# Designing a nanobody against an Actinomycetales protein

The target is an unannotated protein from an Actinomycetales bacterium, possibly a single domain of it.

Target sequence: MAKAYEISVWKPHVGKRADFMKNWDEIAKIFKEIGVSDIKILEGVAGKDVGHIVIIQTFKNLTDNGKINDAIGENAKVKAWMKKHAKDDFATMISHDLYADA

Starting nanobody: QVQLQESGGGLVQAGGSLRLSCAASGRTGSIYAMAWFRQTPGKEREFVAAIDWDDGSTLYADSVKGRLTISRGNAKNTVSLQMNVLKPDDTAVYYCAAKSYGNFGLFAYWGQGTQVTVSS

Co-folded model of the target and the binder:
């Protein structure tokens, strides 16, 4: 079955890049515990995403993507983390897309 | 995705009241929190209030406690902001925002905003 990739692109607010990266580091650990196969974080160095942060979450396949996203929404650690960070506004989401191996 | 539409803004005298509403449409089943932010020209967006979609708990900025109340609206997938004892400093564009799963704890969906103007 083809691997699935959930890709989001974020533009940090002025002065908020470090806060965004800290939050990512914390929540990514929880997502990996739940079953996200891999999470990569990239910085755009040239082209349309210069200065943007690109996050790539990898899943075993599209079914796994659906199962893990449902588990994330029910997870007590995720819910507690989200409440702790309820007012955070560190970046604008430019895009959020789902891909699979061709 | 999720689309958000604010309503209820307008001009009001100091001490007056307004109620803002925000309707969510699209893939709303993934929403776990909604919030209001506000922004004046030349300043960063400021958090106002949030409501957890799971348990209904609320969070407020210190500057608005006791005057503004966030609640779920009567219509499905809506949130309201009741604004009382308004001050000129409350003048801003008010934005509705929503979080969904996988947005890394950030508000990914935003409305276009509704203007609130409080005259002295």
């Amino acid at each position: 079955m083809a691997k699935a990739y959930e890709i989001s692109v974020w533009k940090p607010h002025v002065g908020k890049r470090a806060d965004f990266m800290k939050n990512w580091d914390e929540i990514a650990k929880i997502f990996k515990e739940i079953g996200v196969s891999d999470i990569k974080i990239l910085e755009g160095v040239a082209g349309k995403d210069v200065g943007h942060i690109v996050i790539i979450q990898t899943f075993k396949n599209l079914t796994d993507n659906g199962k893990i996203n449902d588990a994330i929404g029910e997870n007590a650690k995720v819910k507690a983390w989200m409440k702790k960070h309820a007012k955070d506004d560190f970046a604008t989401m430019i895009s959020h897309d789902l891909y699979a191996d061709a | 995705q999720v689309q958000l539409q604010e309503s209820g803004g307008g001009l009001v005298q100091a001490g007056g009241s307004l109620r803002l509403s925000c309707a969510a449409s699209g893939r709303t089943g993934s929403i776990y929190a909604m919030a209001w932010f506000r922004q004046t020209p030349g300043k960063e967006r400021e958090f106002v209030a949030a409501i957890d979609w799971d348990d209904g708990s609320t969070l407020y900025a210190d500057s608005v406690k006791g005057r503004l109340t966030i609640s779920r609206g009567n219509a499905k997938n809506t949130v309201s902001l009741q604004m009382n004892v308004l001050k000129p400093d409350d003048t801003a564009v008010y934005y509705c925002a929503a979080k969904s799963y996988g947005n890394f704890g950030l508000f990914a969906y935003w409305g276009q905003g509704t203007q609130v103007t409080v005259s002295s």

The site spans helices, strands and loops, with hydrophobic target residues such as W10, W24 and M82 and charged ones such as K79, K83 and D89. The starting binder meets the first group mainly with its CDR3 loop, and the second with CDR2 and the framework. Numbering is sequential along each chain and follows no antibody scheme.

Nothing here is measured: all structures and outcomes are computed predictions. Each candidate mutates the template, the best design so far.

## 1. F104V/G105P

Assuming the binder acquires F104V/G105P, the complex is predicted to be about as stable as before. In CDR3, F104 lies against target W10, W24, I27, F31, I55 and Q57, whereas valine reaches only W10 and H96. Proline takes over target W24, I27 and F31, and binder N103 gains hydrogen bonds, which may compensate. The template stays.

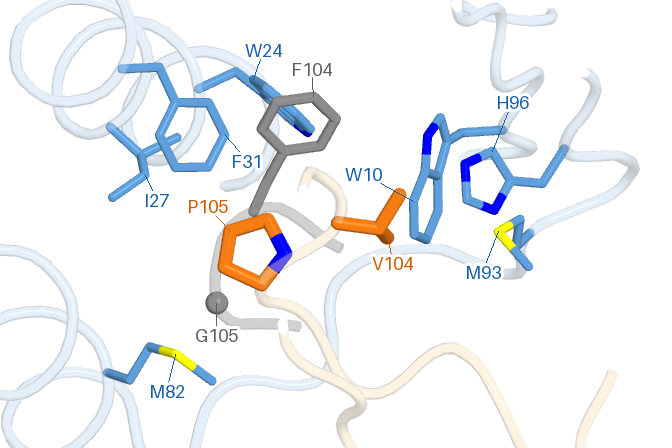
F104V/G105P near target W10, W24 and F31, with old side chains gray, new ones orange and target residues blue. Throughout, dashed lines are the polar contacts of just the one model drawn; the text counts only contacts that most of the models share.

## 2. N103I/A108E

When N103I/A108E is introduced into the template, predicted binding is weakened. In CDR3, isoleucine turns a glancing contact with target H96 into packing, and glutamate keeps alanine's contact with target M93. A charge beside methionine may be unfavorable, but the contacts offer no clear explanation.

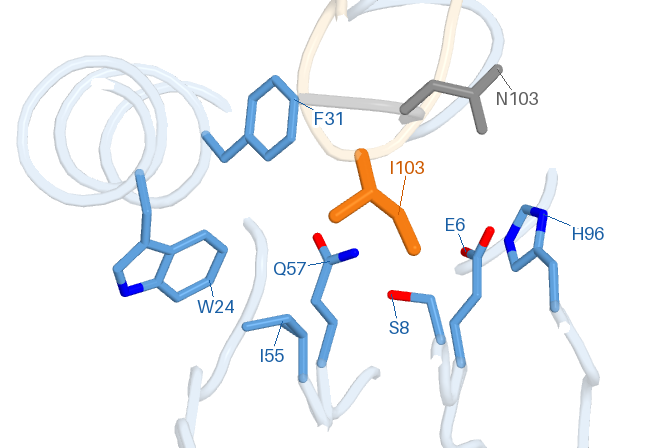
N103I near target E6, Q57 and H96.

## 3. N103V/A108V

Under N103V/A108V, modelled binding is worse. V103 rests against target E6, while position 108 loses its steady contact with target M93. Binder Y109 also leaves M93, and F104 leaves target W10 and I55, suggesting that the pair disturbs packing along CDR3.

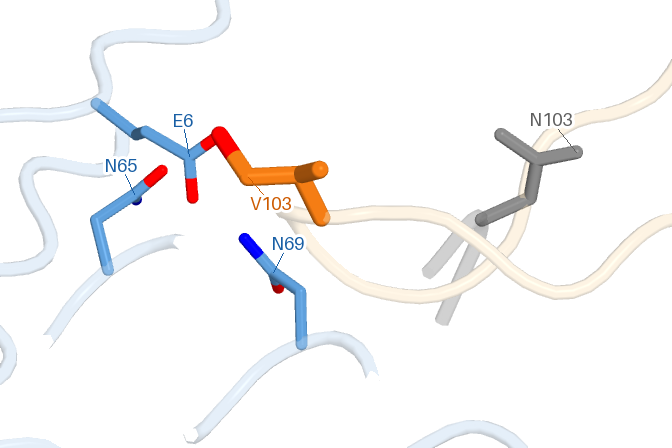
N103V near target E6, N65 and N69.

## 4. D55Y/L106M

If the binder takes on D55Y/L106M, its engagement is expected to be severely impaired. In the template, CDR2's D55 forms a salt bridge with target K83, and CDR3's L106 nestles against target W10, F20, D88 and F90. Tyrosine cannot supply that bridge, but the candidate has no reliable placement, so the cause remains uncertain.

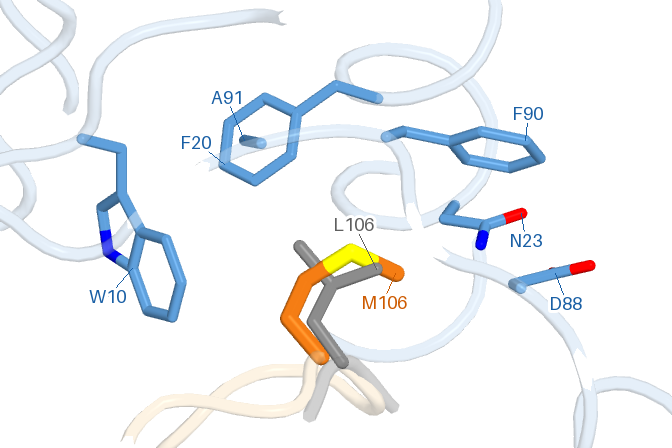
L106M with target W10, F20 and F90.

## 5. D55S/N103M

The binder is altered by D55S/N103M. Its predicted grip is thereby greatly loosened, and no trustworthy arrangement emerges. Serine removes the charge facing target K83, while methionine replaces an asparagine that only grazes the target. Losing D55 again suggests that its bridge matters, although earlier hydrophobic replacements at 103 also accompany setbacks.

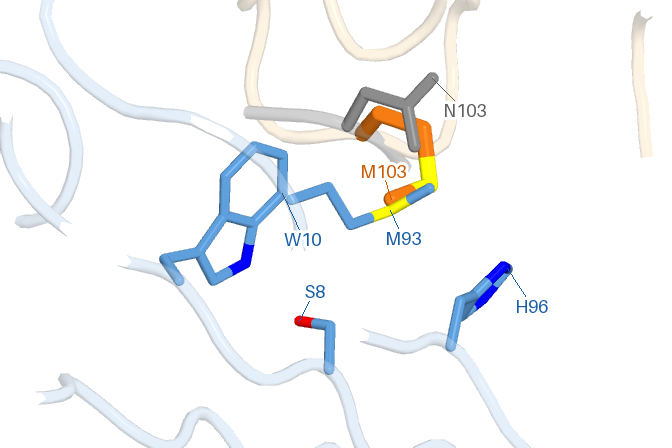
N103M with target W10, M93 and H96.

## 6. D52N/D54Q

Assuming the binder acquires D52N/D54Q, the modelled complex is far less stable. These CDR2 aspartates pair with target K83 and K79, respectively. Amides can still form hydrogen bonds but carry no charge, so lost attraction to the lysines is a plausible cause. The new geometry is too uncertain to interpret.

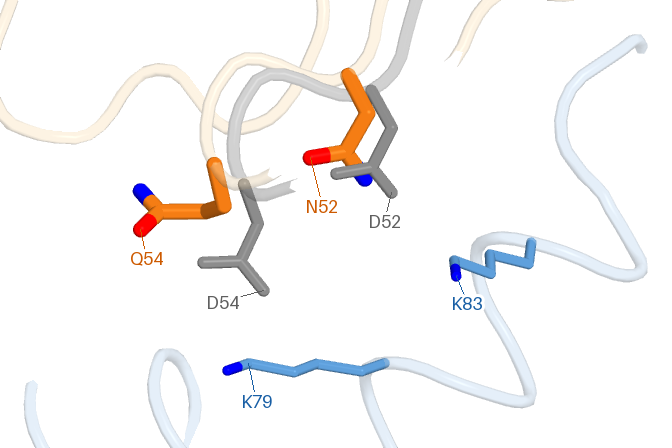
D52N/D54Q with target K79 and K83.

## 7. D52F/F104L

When D52F/F104L enters the template, predicted binding is essentially unchanged. F52 trades the salt bridge for packing against target K83 and A86. L104 retains target W10, W24 and F31, and binder Q1 and K99 gain hydrogen bonds to the target backbone. D52's charge thus appears dispensable, which points toward D54 in candidate 6. The starting design remains the template.

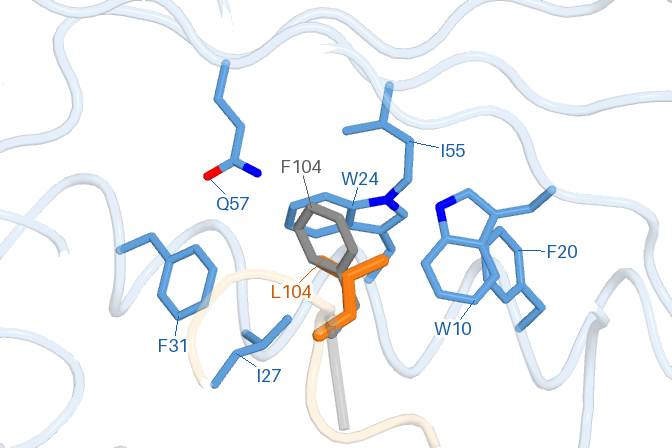
F104L near target W10, W24 and F31.

## 8. Y101I/F107D

Under Y101I/F107D, computed binding is better. In CDR3, I101 keeps tyrosine's contact with target I72 and exchanges G73 for M82, a suitable partner for an aliphatic side chain. Where F107 hardly meets the target, aspartate lies against target M93 and hydrogen-bonds to H96.

The binder shifts: D52 loses its salt bridge, and F104 leaves target W10 and I55 while gaining a backbone hydrogen bond to H96. Either mutation could drive the gain, and both enter the template.

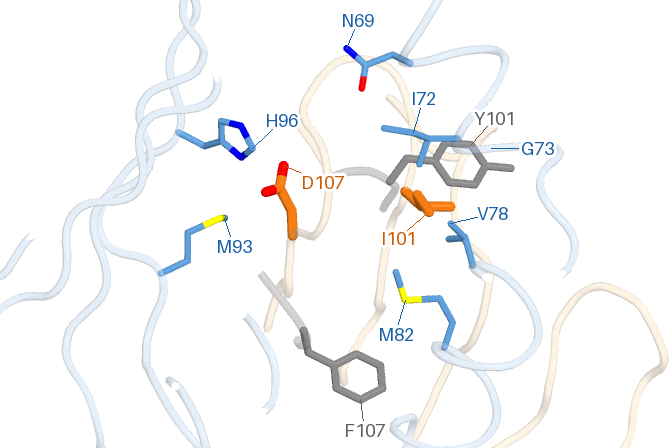
Y101I/F107D near target I72, M82, M93 and H96.

## 9. D54N/K99S

If the binder takes on D54N/K99S, its predicted engagement is sharply impaired, leaving no dependable model of the complex. Asparagine removes the charge suited to target K79. In CDR3, serine is probably too short to replace K99's hydrogen bonds to the backbone of target H85, A86 and D88. Either loss could be responsible.

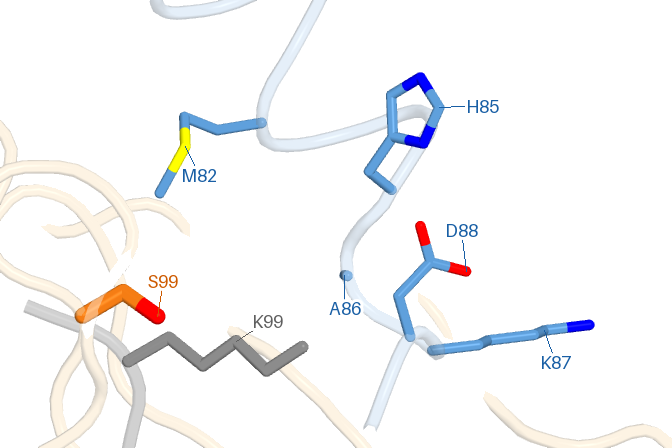
K99S with target H85, A86 and D88.

## 10. A50T/L106G

The binder is altered by A50T/L106G, and its modelled grip loosens. Position 50 in CDR2 only brushes target A86 either way. L106, which in this template sits against target I27, W81 and M82, loses its side chain. The binder shifts, and its F104 and D107 lose hydrogen bonds to target H96. The missing leucine seems the likelier cause.

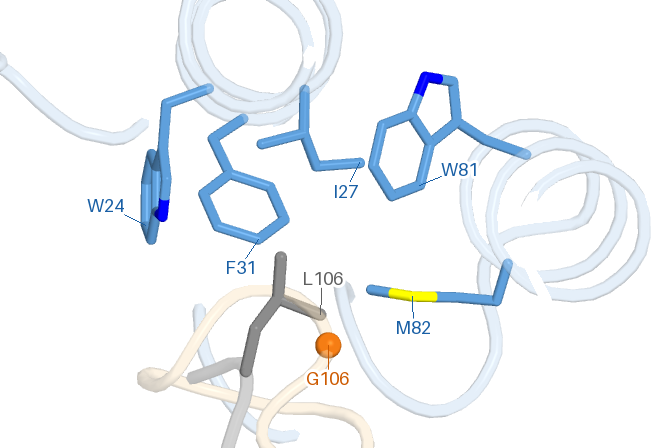
L106G near target I27, W81 and M82.

## 11. I101V/Y109W

Assuming the binder acquires I101V/Y109W, the complex is expected to remain about as stable. The shorter valine keeps target M82 but gives up I72, and tryptophan meets target M93 as tyrosine does. These conservative CDR3 changes seem tolerated together, but neither is carried forward.

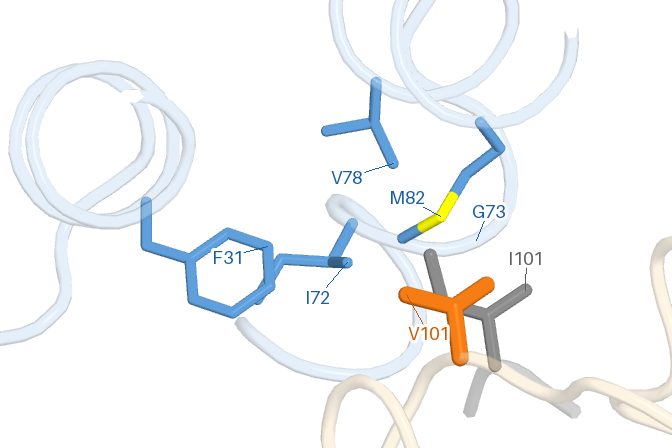
I101V near target I72 and M82.

## 12. N103T/F104G

When N103T/F104G is introduced into the template, predicted binding is improved. N103 offers only a backbone hydrogen bond to target N69. Threonine keeps it, adds hydrogen bonds to target E6, N69 and Q57, and contacts F59. G104 gives up packing against target H96 and L98, and its backbone bonds to E6 instead of H96. Glycine's flexibility may help this polar network form. Both mutations are kept.

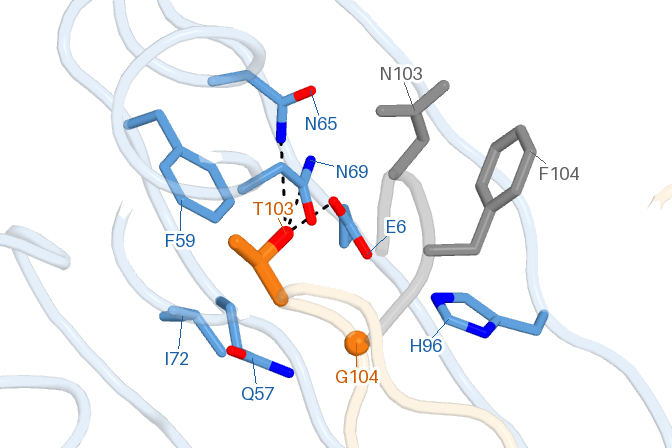
N103T/F104G near target E6, Q57, F59 and N69.

## 13. G105T/L106M

Under G105T/L106M, computed binding is worse. Methionine retains leucine's contacts with target W24, W81 and M82 and adds I27. Threonine, replacing a scarcely engaged glycine, reaches target H96, but binder D107 loses H96 and Y109 loses target M93. The added bulk may displace these neighbors.

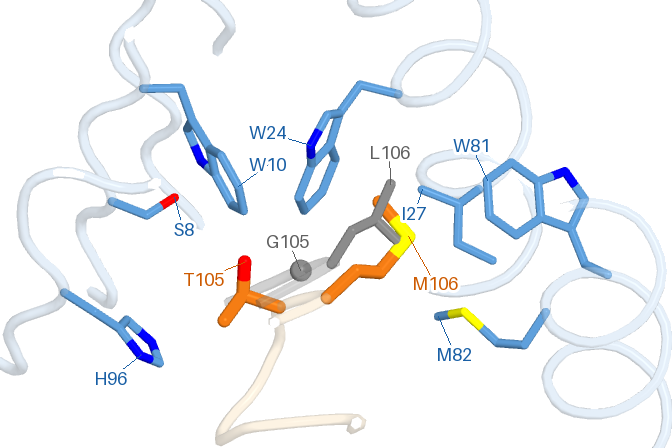
G105T/L106M near target W24, W81 and H96.

## 14. G105D/L106Y

If the binder takes on G105D/L106Y, its engagement is predicted to suffer greatly. Tyrosine keeps leucine's partners, and aspartate settles against target M93. Again binder D107 loses target H96, and binder Y109 loses M93. A charge beside methionine or a crowded ring could explain the larger drop, though the contacts do not settle this.

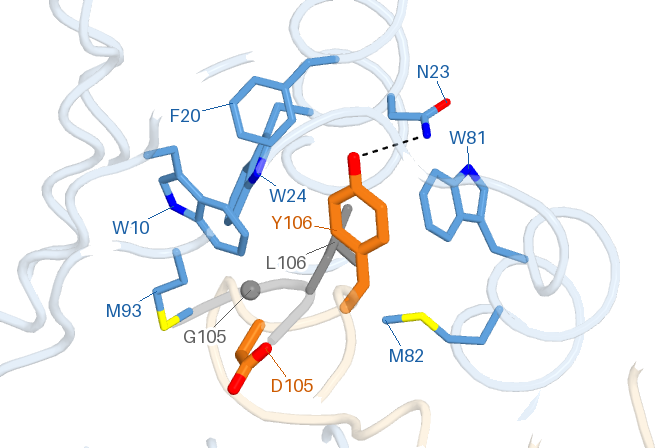
G105D/L106Y near target W24, W81 and M93.

## 15. G102F/G104F

The binder is altered by G102F/G104F. Its predicted grip is thereby tightened. Position 102, previously just skimming target N69, makes a backbone hydrogen bond to target H96. The restored F104 exchanges a bond to target E6 for packing against W10, W24, F31, M93 and H96. Binder L106 gains target W10 and F20 while releasing M82.

Burying this aromatic surface plausibly outweighs binder D107's lost hydrogen bond to target H96. Both mutations join the template.

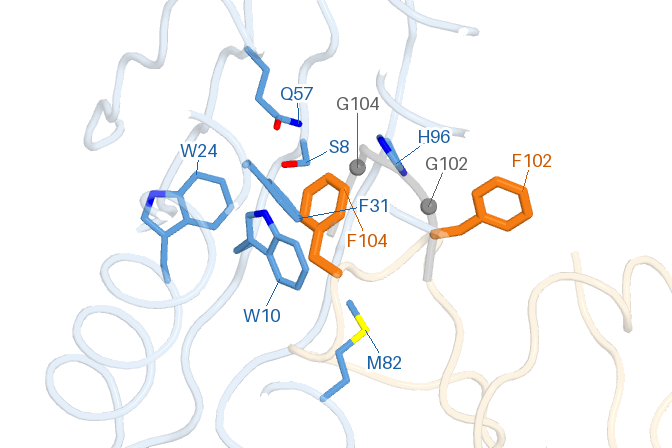
G102F/G104F near target W10, W24, F31 and H96.

## 16. Y32T/T103S

Assuming the binder acquires Y32T/T103S, the modelled complex is much less stable. In CDR1, threonine scarcely reaches target M82, on which the tyrosine rests. Position 103 moves from target M93 to N69, while binder F102 loses its bond to target H96 and F104 loses target W10. New contacts elsewhere apparently fail to compensate, and neither mutation is kept.

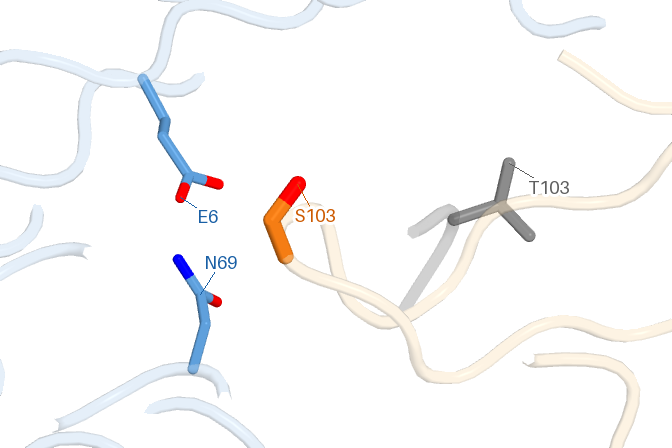
T103S near target E6 and N69.

## What the target wants from a binder

The best design is candidate 15, which carries Y101I/G102F/N103T/F107D relative to the start. It is predicted to bind far better than the starting nanobody, with a confidently modelled interface.

Final sequence: QVQLQESGGGLVQAGGSLRLSCAASGRTGSIYAMAWFRQTPGKEREFVAAIDWDDGSTLYADSVKGRLTISRGNAKNTVSLQMNVLKPDDTAVYYCAAKSIFTFGLDAYWGQGTQVTVSS

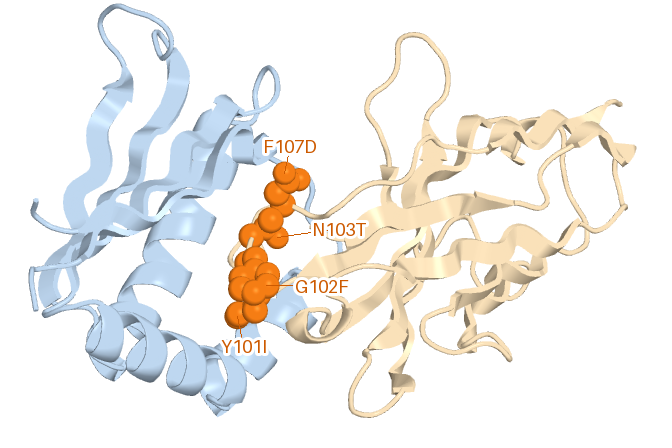
The final complex, with the target pale blue, the binder pale orange and side chains that differ from the start as orange spheres.

Because mutations come in pairs, lessons about single positions are inferences. The predictions favor a hydrophobic center: binder F104 and L106 against the target's aromatic residues, with aliphatic I101 and aromatic Y32 against target M82. They also favor F102, T103 and D107 together along target T92, M93 and H96. Position 104 accepts smaller residues when other contacts compensate.

Around this center, the predictions favor complementary polar groups. Binder D54 and D55 pair with target K79 and K83, framework E44 and R45 pair with target K16 and D89, and the long binder K99 reaches the backbone of target A86 and D88.

They disfavor candidates that neutralize D54 or D55, shorten Y32 or K99, replace L106 or A108, put isoleucine, valine or methionine at 103, or put threonine or aspartate at 105. A new CDR3 contact is best judged alongside what the rest of the loop gives up.